Designing a minibinder against a Ralstonia carboxypeptidase family protein

The target was a D-alanyl-D-alanine carboxypeptidase family protein from Ralstonia pseudosolanacearum.

Target sequence: MTVQQITPNVIIWVSYCPVGTHRDRDICISNQPTQPQCPVAALTPITDPIALQHENGQYSGGHPDLDHVTQATRDGTACIVQHALAQAPGTNVHPTSGFRPPAYQQHIREVWDKWQQLQNNNNPACASLKEAVHTEWMKHGPFAHQPGATSNHSSGKAVDIGGVPQGNADAIGSQCNMRRPVPNDRVHYEPN

Starting binder, the first reference: VPELDYPLSPEDQAIFEELYERLLKPGITKAERIEIYEQIEKITGGRPLTAEFYADLPFDHPLH

Here is the predicted structure of the unmutated complex.
Amino acid sequence: MTVQQITPNVIIWVSYCPVGTHRDRDICISNQPTQPQCPVAALTPITDPIALQHENGQYSGGHPDLDHVTQATRDGTACIVQHALAQAPGTNVHPTSGFRPPAYQQHIREVWDKWQQLQNNNNPACASLKEAVHTEWMKHGPFAHQPGATSNHSSGKAVDIGGVPQGNADAIGSQCNMRRPVPNDRVHYEPN
Amino acid sequence: VPELDYPLSPEDQAIFEELYERLLKPGITKAERIEIYEQIEKITGGRPLTAEFYADLPFDHPLH
């Protein structure tokens, strides 16, 4: 790039770029070819503040989000825990899941989807993303199935309760105005 | 201990069962969970776990 000056009353843009670069408008850019990009896009950032609380572990380790469930869900949960402990003292009965923000559900589904695309992908351009998605995959757990695009947990109308005696779980739920509407998910309860 | 939909060697099955029991501890940390999941991934070759595996774990998992 050369520097030029023309006349006292006319100033043209002069370009000077160091060796190994060339001018593009007012900046110098590298002459090196761009590296091939991974065709799989990076994970979508989480911007919802409550979803960030979940992502950052606020509600992990036995402390599910019962702050953002409906009152009926919260009351039914406490009732189920109380009745289950009364019938089987010494069992480890506790809620394991409550409110799940929609943005958090979508994040976890994206992690699953991208891990399926990357798990057996050996494209060197994807190596960094593959590592990042694998880390997220391990953080949230190796799921058996694709997470749903939506969840009744995202409306605050669902709770997972572990340790309820399974022979009595439907009766206990009914006493607490709760039901188990998902036959293949024995810990999942919803208010009637 | 929940059953997998595929066999493991007797040695790997014993390790898998020990890892599952560690996941059941009520105070398990995120770092411990990640370490355990990494070991499970090695044993299973990254093959899926079952929904029953997650049913009694003391933390949120987004299957439902």

All structures and binding effects here were computed, not measured, and may be mistaken.

1. With Ala14Lys/Glu41Asp/Ala55Ser, predicted binding weakened sharply. In the reference, binder Glu41 hydrogen-bonded to target His134 and lay against Met138, binder Ala55 rested on target Arg186, and binder Ala14 had no lasting contact. The shorter aspartate may have fallen short of the histidine, but the variant could not be placed reliably, and no single change could be blamed.

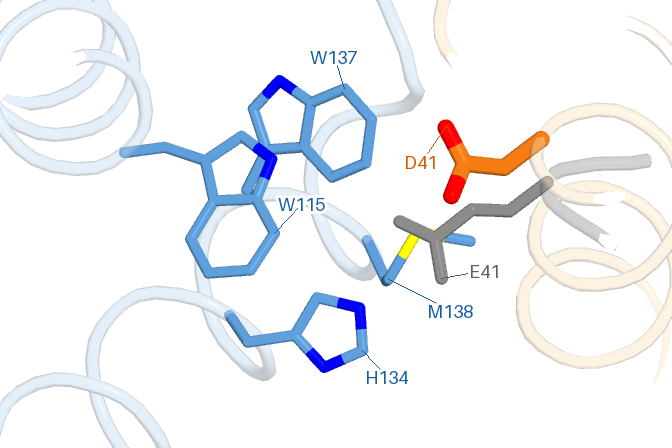
Glu41Asp near target His134 and Met138, with the old side chain gray, the new one orange and target residues blue. Throughout, dashed lines are the polar contacts of just the one model drawn; some don't hold up in repeat predictions, and the text doesn't count them.

2. When Ile34Leu was introduced, the complex was predicted to be weaker. Ile34, in the binder's second helix, had packed against target Met138 and Lys139. Leucine is about as large and hydrophobic but branches farther from the backbone, so shape probably mattered, although no dependable pose emerged to show how.

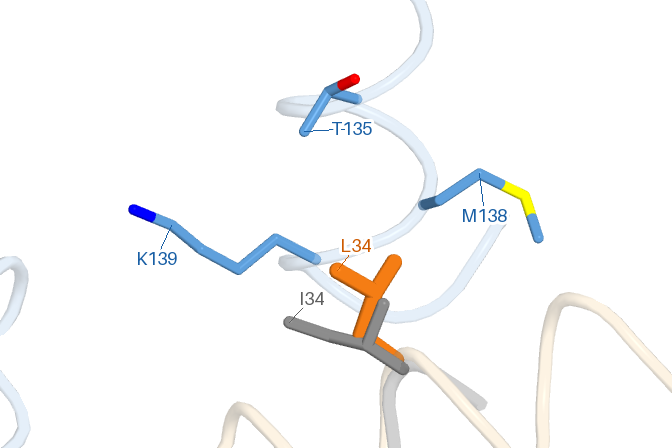
Ile34Leu beside target Thr135, Met138 and Lys139.

3. Glu41Phe/Glu52Asp/Pro62Gln in the binder greatly weakened modelled binding. Binder Glu41 had hydrogen-bonded to target His134, binder Glu52 had formed a salt bridge with target Arg186, and the binder's loop residue Pro62 had nestled against target Arg100, Ile108 and Phe143. With separate patches altered and the new arrangement uncertain, the cause stayed open.

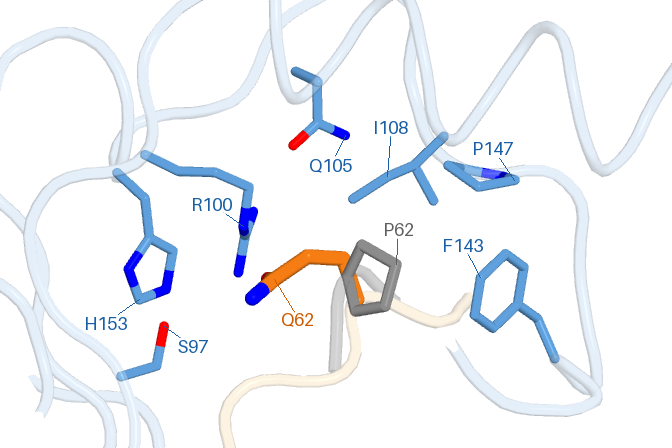
Pro62Gln overlaid on the reference pose, near target Arg100, Ile108 and Phe143.

4. Tyr37Lys/Leu49Phe/Glu52Gln was predicted to weaken binding severely, and gave no trustworthy pose. Binder Tyr37 had covered target Met138, Gly141 and Pro142, whereas binder Leu49 only grazed the surface. Lysine lacks tyrosine's flat packing face, and neutral glutamine cannot keep a salt bridge to target Arg186; either loss could have contributed.

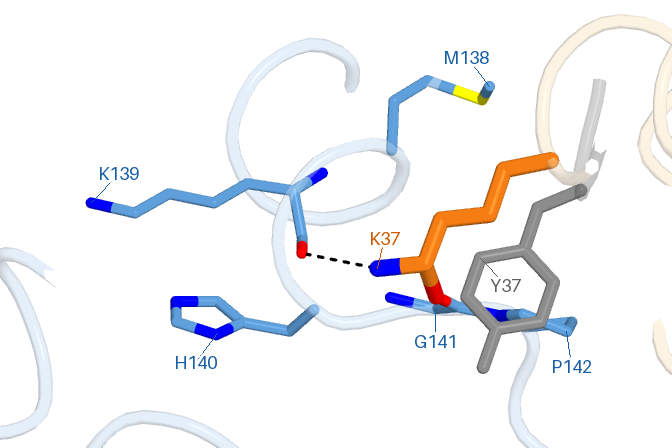
Tyr37Lys beside the target stretch from Met138 to Pro142.

5. The Glu41Tyr/Ile43Leu/Leu49Met variant was expected to bind far more tightly than the reference, and replaced it. Binder Tyr41 gave up the hydrogen bond to target His134 and packed against Trp137, Met138 and Pro142. In the binder's adjoining loop, Met49 formed backbone hydrogen bonds with target Pro142 and Ala144, and binder Pro48 settled against target Trp137. Binder Leu43 made no steady contact, and some contacts elsewhere were lost, including binder Ile34 against target Met138. Better coverage of a hydrophobic patch plausibly explained the gain, though no change was tested alone.

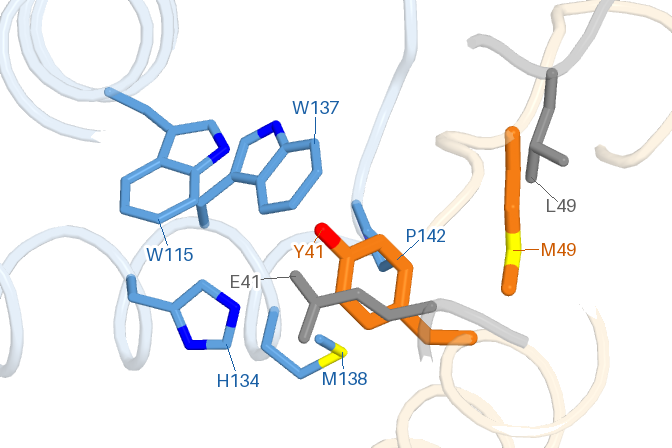
Glu41Tyr and Leu49Met with target His134, Trp137, Met138 and Pro142.

6. Checked computationally, Arg33Ser/Tyr54Arg/Leu63Ala looked like a major step down. Tyr54, in the binder's third helix, had hydrogen-bonded to the backbone of target Gly141 and, like binder Leu63, leaned on target Phe143. Binder Arg33 had merely brushed target Ser60. Less nonpolar cover for the phenylalanine was a possible cause, but the variant's placement was unresolved.

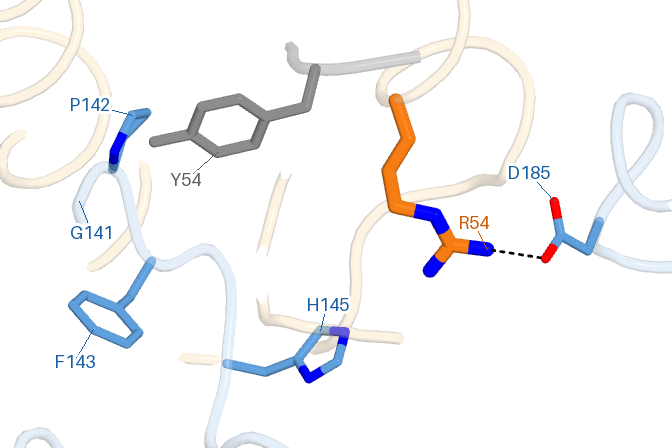
Tyr54Arg near target Gly141, Pro142 and Phe143.

7. With Lys30Leu/Met49Phe/Ala55Ser, predicted binding fell steeply, and no clear pose remained. Binder Lys30 had donated a hydrogen bond to the backbone of target Glu55, which leucine's side chain cannot do. A rigid ring replacing binder Met49 might also have disturbed the backbone pairing with target Pro142 and Ala144.

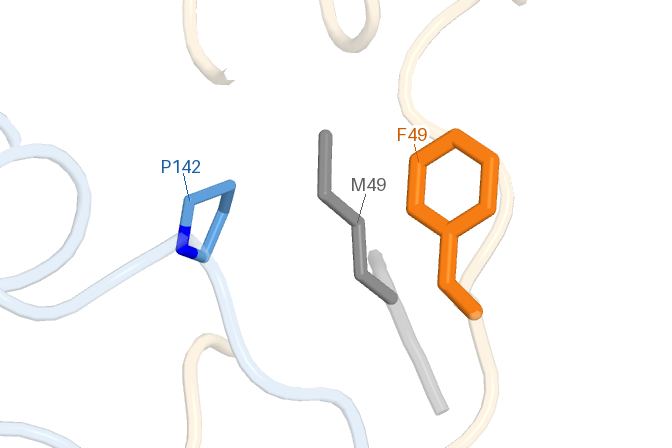
Met49Phe overlaid on the reference pose, beside target Pro142.

8. When Tyr54Leu was introduced, the modelled complex was much weaker. Leucine still packed against target Pro142, Phe143 and Ala144, but had no hydroxyl for the backbone of Gly141. Binder Arg33 and Tyr37 gained contacts, while binder Tyr41, Pro48 and Met49 lost some with target Trp137 or Pro142. The tyrosine therefore seemed to help align the neighbouring interface.

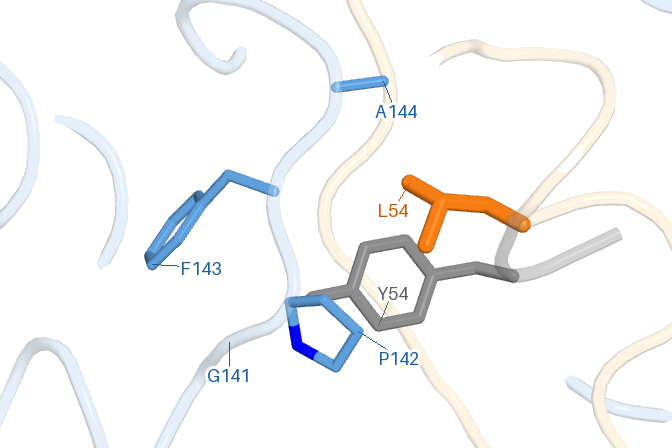
Tyr54Leu with target Gly141, Pro142, Phe143 and Ala144.

9. Placing Lys30Leu/Pro48Glu/Pro58Leu in the binder greatly reduced computed affinity and left the pose in doubt. Binder Pro48 had rested on target Trp137 and Ala144, and binder Pro58 had paired backbones with target Gly62. Replacing prolines may have loosened the loops, while adding charge beside a nonpolar patch or removing binder Lys30's hydrogen bond could also have hurt.

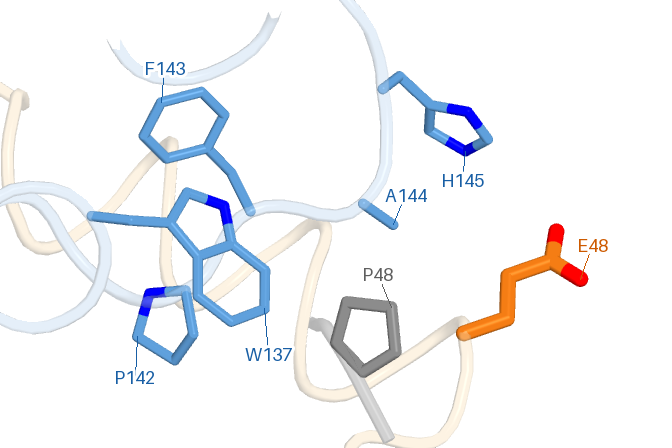
Pro48Glu overlaid on the reference pose, near target Trp137 and Ala144.

10. Tyr37Arg weakened predicted binding substantially. The binder's tyrosine had lain over target Gly141 and Pro142, and the variant found no convincing fit. As with the earlier lysine, a flexible, positive side chain probably suited this uncharged surface less than an aromatic ring did.

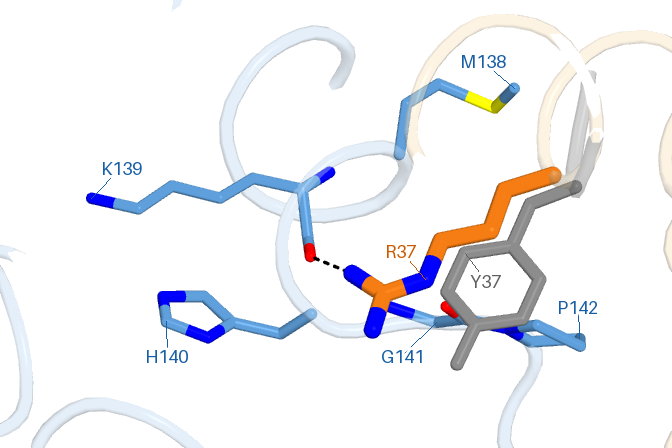
Tyr37Arg near target Lys139, Gly141 and Pro142.

11. The Arg33His/Tyr37Phe/Glu38Leu variant was expected to bind far less tightly than the reference. Binder Phe37 packed along target Pro142 to Ala144, and binder Leu38 against target Trp137, Met138 and Pro142, while binder His33 made no steady contact. However, the binder shifted, its Tyr41 leaving target Met138 and Pro142 and its Ile34 leaving target Lys139. New hydrophobic contacts apparently displaced existing ones.

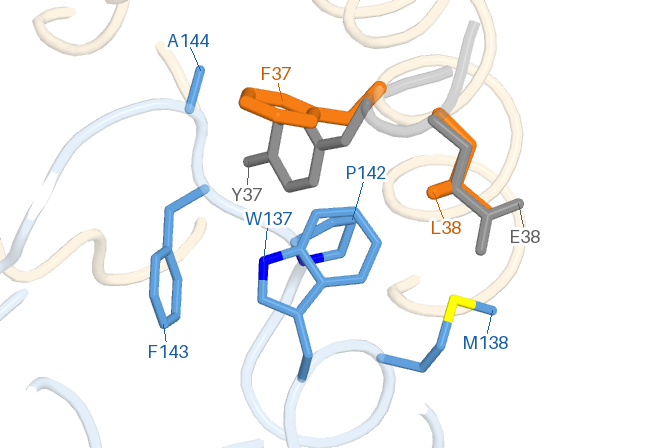
Tyr37Phe and Glu38Leu near target Trp137, Met138 and Pro142, with the reference overlaid on the new pose.

12. Checked computationally, Ile34Met looked like an improvement, and it was carried into the reference. Isoleucine had touched only target Lys139, whereas methionine also reached Met138. Binder Lys30 gained hydrogen bonds to target Tyr104 and the backbone of target His54, plus packing against Gly57. Since leucine had fared worse in the starting design, methionine's longer, unbranched chain probably mattered more than hydrophobicity alone.

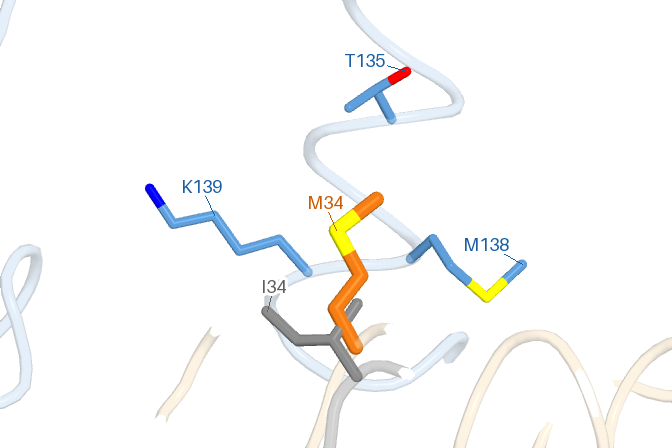
Ile34Met beside target Thr135, Met138 and Lys139.

13. With Ala51Glu/Ala55Leu/Phe59Leu, predicted binding dropped sharply. These binder positions had only skimmed the target, near its His145, Arg186 and Thr96 respectively. Such light contacts did not explain the result, and the variant yielded no reliable structure of the complex.

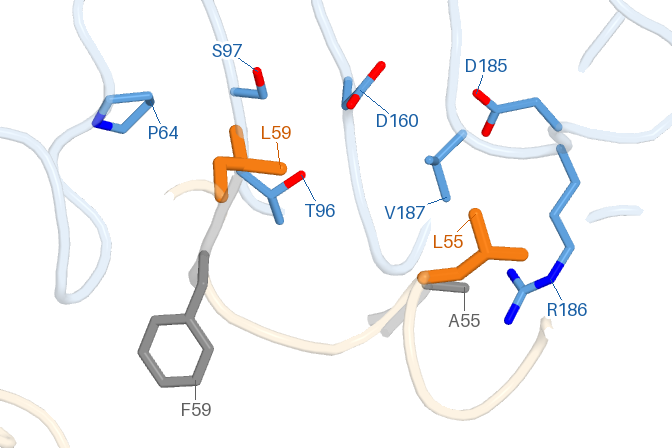
Phe59Leu and Ala55Leu overlaid on the reference pose, near target Thr96, Arg186 and Val187.

14. When Lys30Val/Met34Arg/Ala55Ser was introduced, the computed complex was far weaker and its geometry uncertain. Valine could not reproduce binder Lys30's hydrogen bonds to target His54, Glu55 and Tyr104. Arginine in place of binder Met34 might also have been repelled by target Lys139.

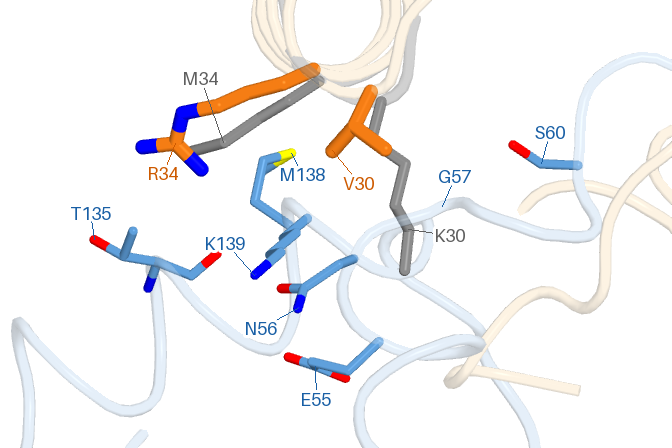
Lys30Val and Met34Arg overlaid on the reference pose, near target Glu55, Met138 and Lys139.

15. Met34Glu/Tyr37Phe/Ala55Ser in the binder severely weakened modelled binding. Binder Glu34 kept contact with target Lys139 but not Met138, and binder Lys30 lost its hydrogen bonds. Binder Phe37 preserved the ring's packing, while binder Ser55 had no stable partner. The losses along the second helix may have outweighed new contacts from binder Pro62 and His64.

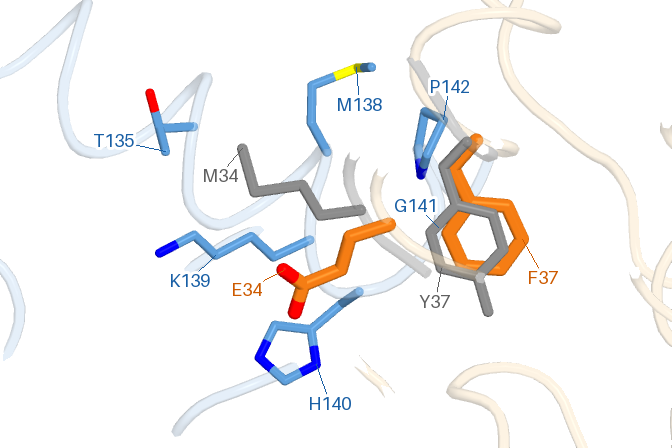
Tyr37Phe and Met34Glu with target Met138, Lys139, Gly141 and Pro142.

16. Asp60Leu greatly lowered predicted affinity, leaving no credible pose. Asp60, in the binder's terminal loop, had paired backbones with target Thr96, hydrogen-bonded to Ser97 and formed a salt bridge with Arg100. Leucine's side chain offers neither charge nor hydrogen bonding, which suggested that these interactions outweighed any repulsion from nearby target Asp160.

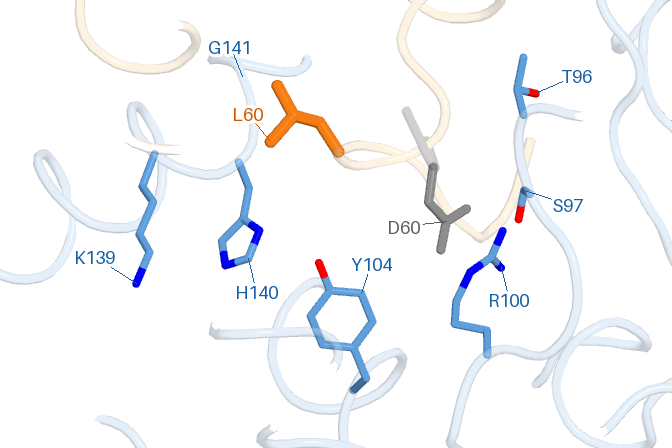
Asp60Leu overlaid on the reference pose, near target Thr96, Ser97 and Arg100.

17. The Pro62Phe variant was expected to bind much more weakly than the reference. Phenylalanine kept proline's contacts with target Arg100 and Ile108 and added Tyr104 and His140, but the backbone hydrogen bond to target Gln105 disappeared. Binder Lys30 lost its bonds to target His54 and Tyr104, and binder Tyr41 left target Pro142. The larger ring probably disturbed how the binder sat.

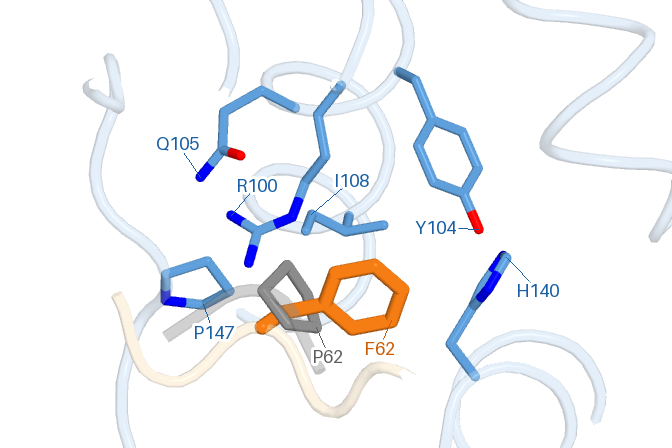
Pro62Phe among target Arg100, Tyr104, Ile108 and His140.

The best design carried Ile34Met/Glu41Tyr/Ile43Leu/Leu49Met and was predicted to bind far better than the start, with a confidently modelled interface.

Final sequence: VPELDYPLSPEDQAIFEELYERLLKPGITKAERMEIYEQIYKLTGGRPMTAEFYADLPFDHPLH

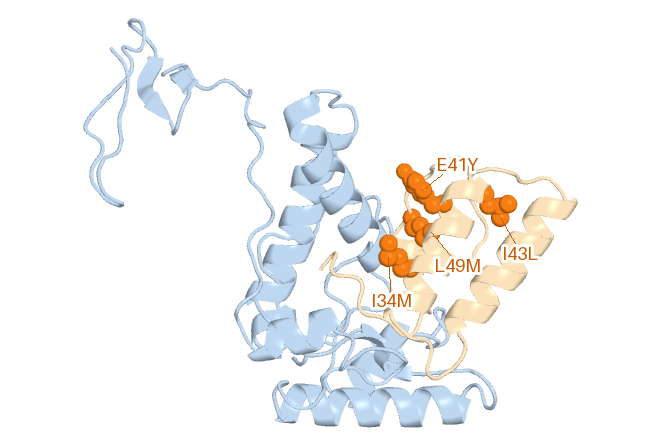
The final complex, with the target pale blue, the binder pale orange and side chains differing from the start as orange spheres.

The predictions favored well-fitted nonpolar cover of the target stretch from Trp137 to Ala144. On the binder, this meant flexible methionine at 34, an aromatic ring at 37 and tyrosine at 54, supplying both a ring and a hydrogen bond. Binder Tyr41, Pro48 and Met49 completed the patch, although their support came only from combined changes.

Around that patch, the predictions favored an acidic side chain at binder position 60, facing target Ser97 and Arg100, and compact proline at binder position 62. Binder Lys30 supplied hydrogen bonds, and binder Glu52 and Asp56 paired with target Arg186, though none of these was tested alone. The clearest binder changes to avoid were leucine at 34, 54 or 60, arginine at 37 and phenylalanine at 62. New hydrophobic contacts often failed to help when they came at the expense of the packing and hydrogen bonds already in place.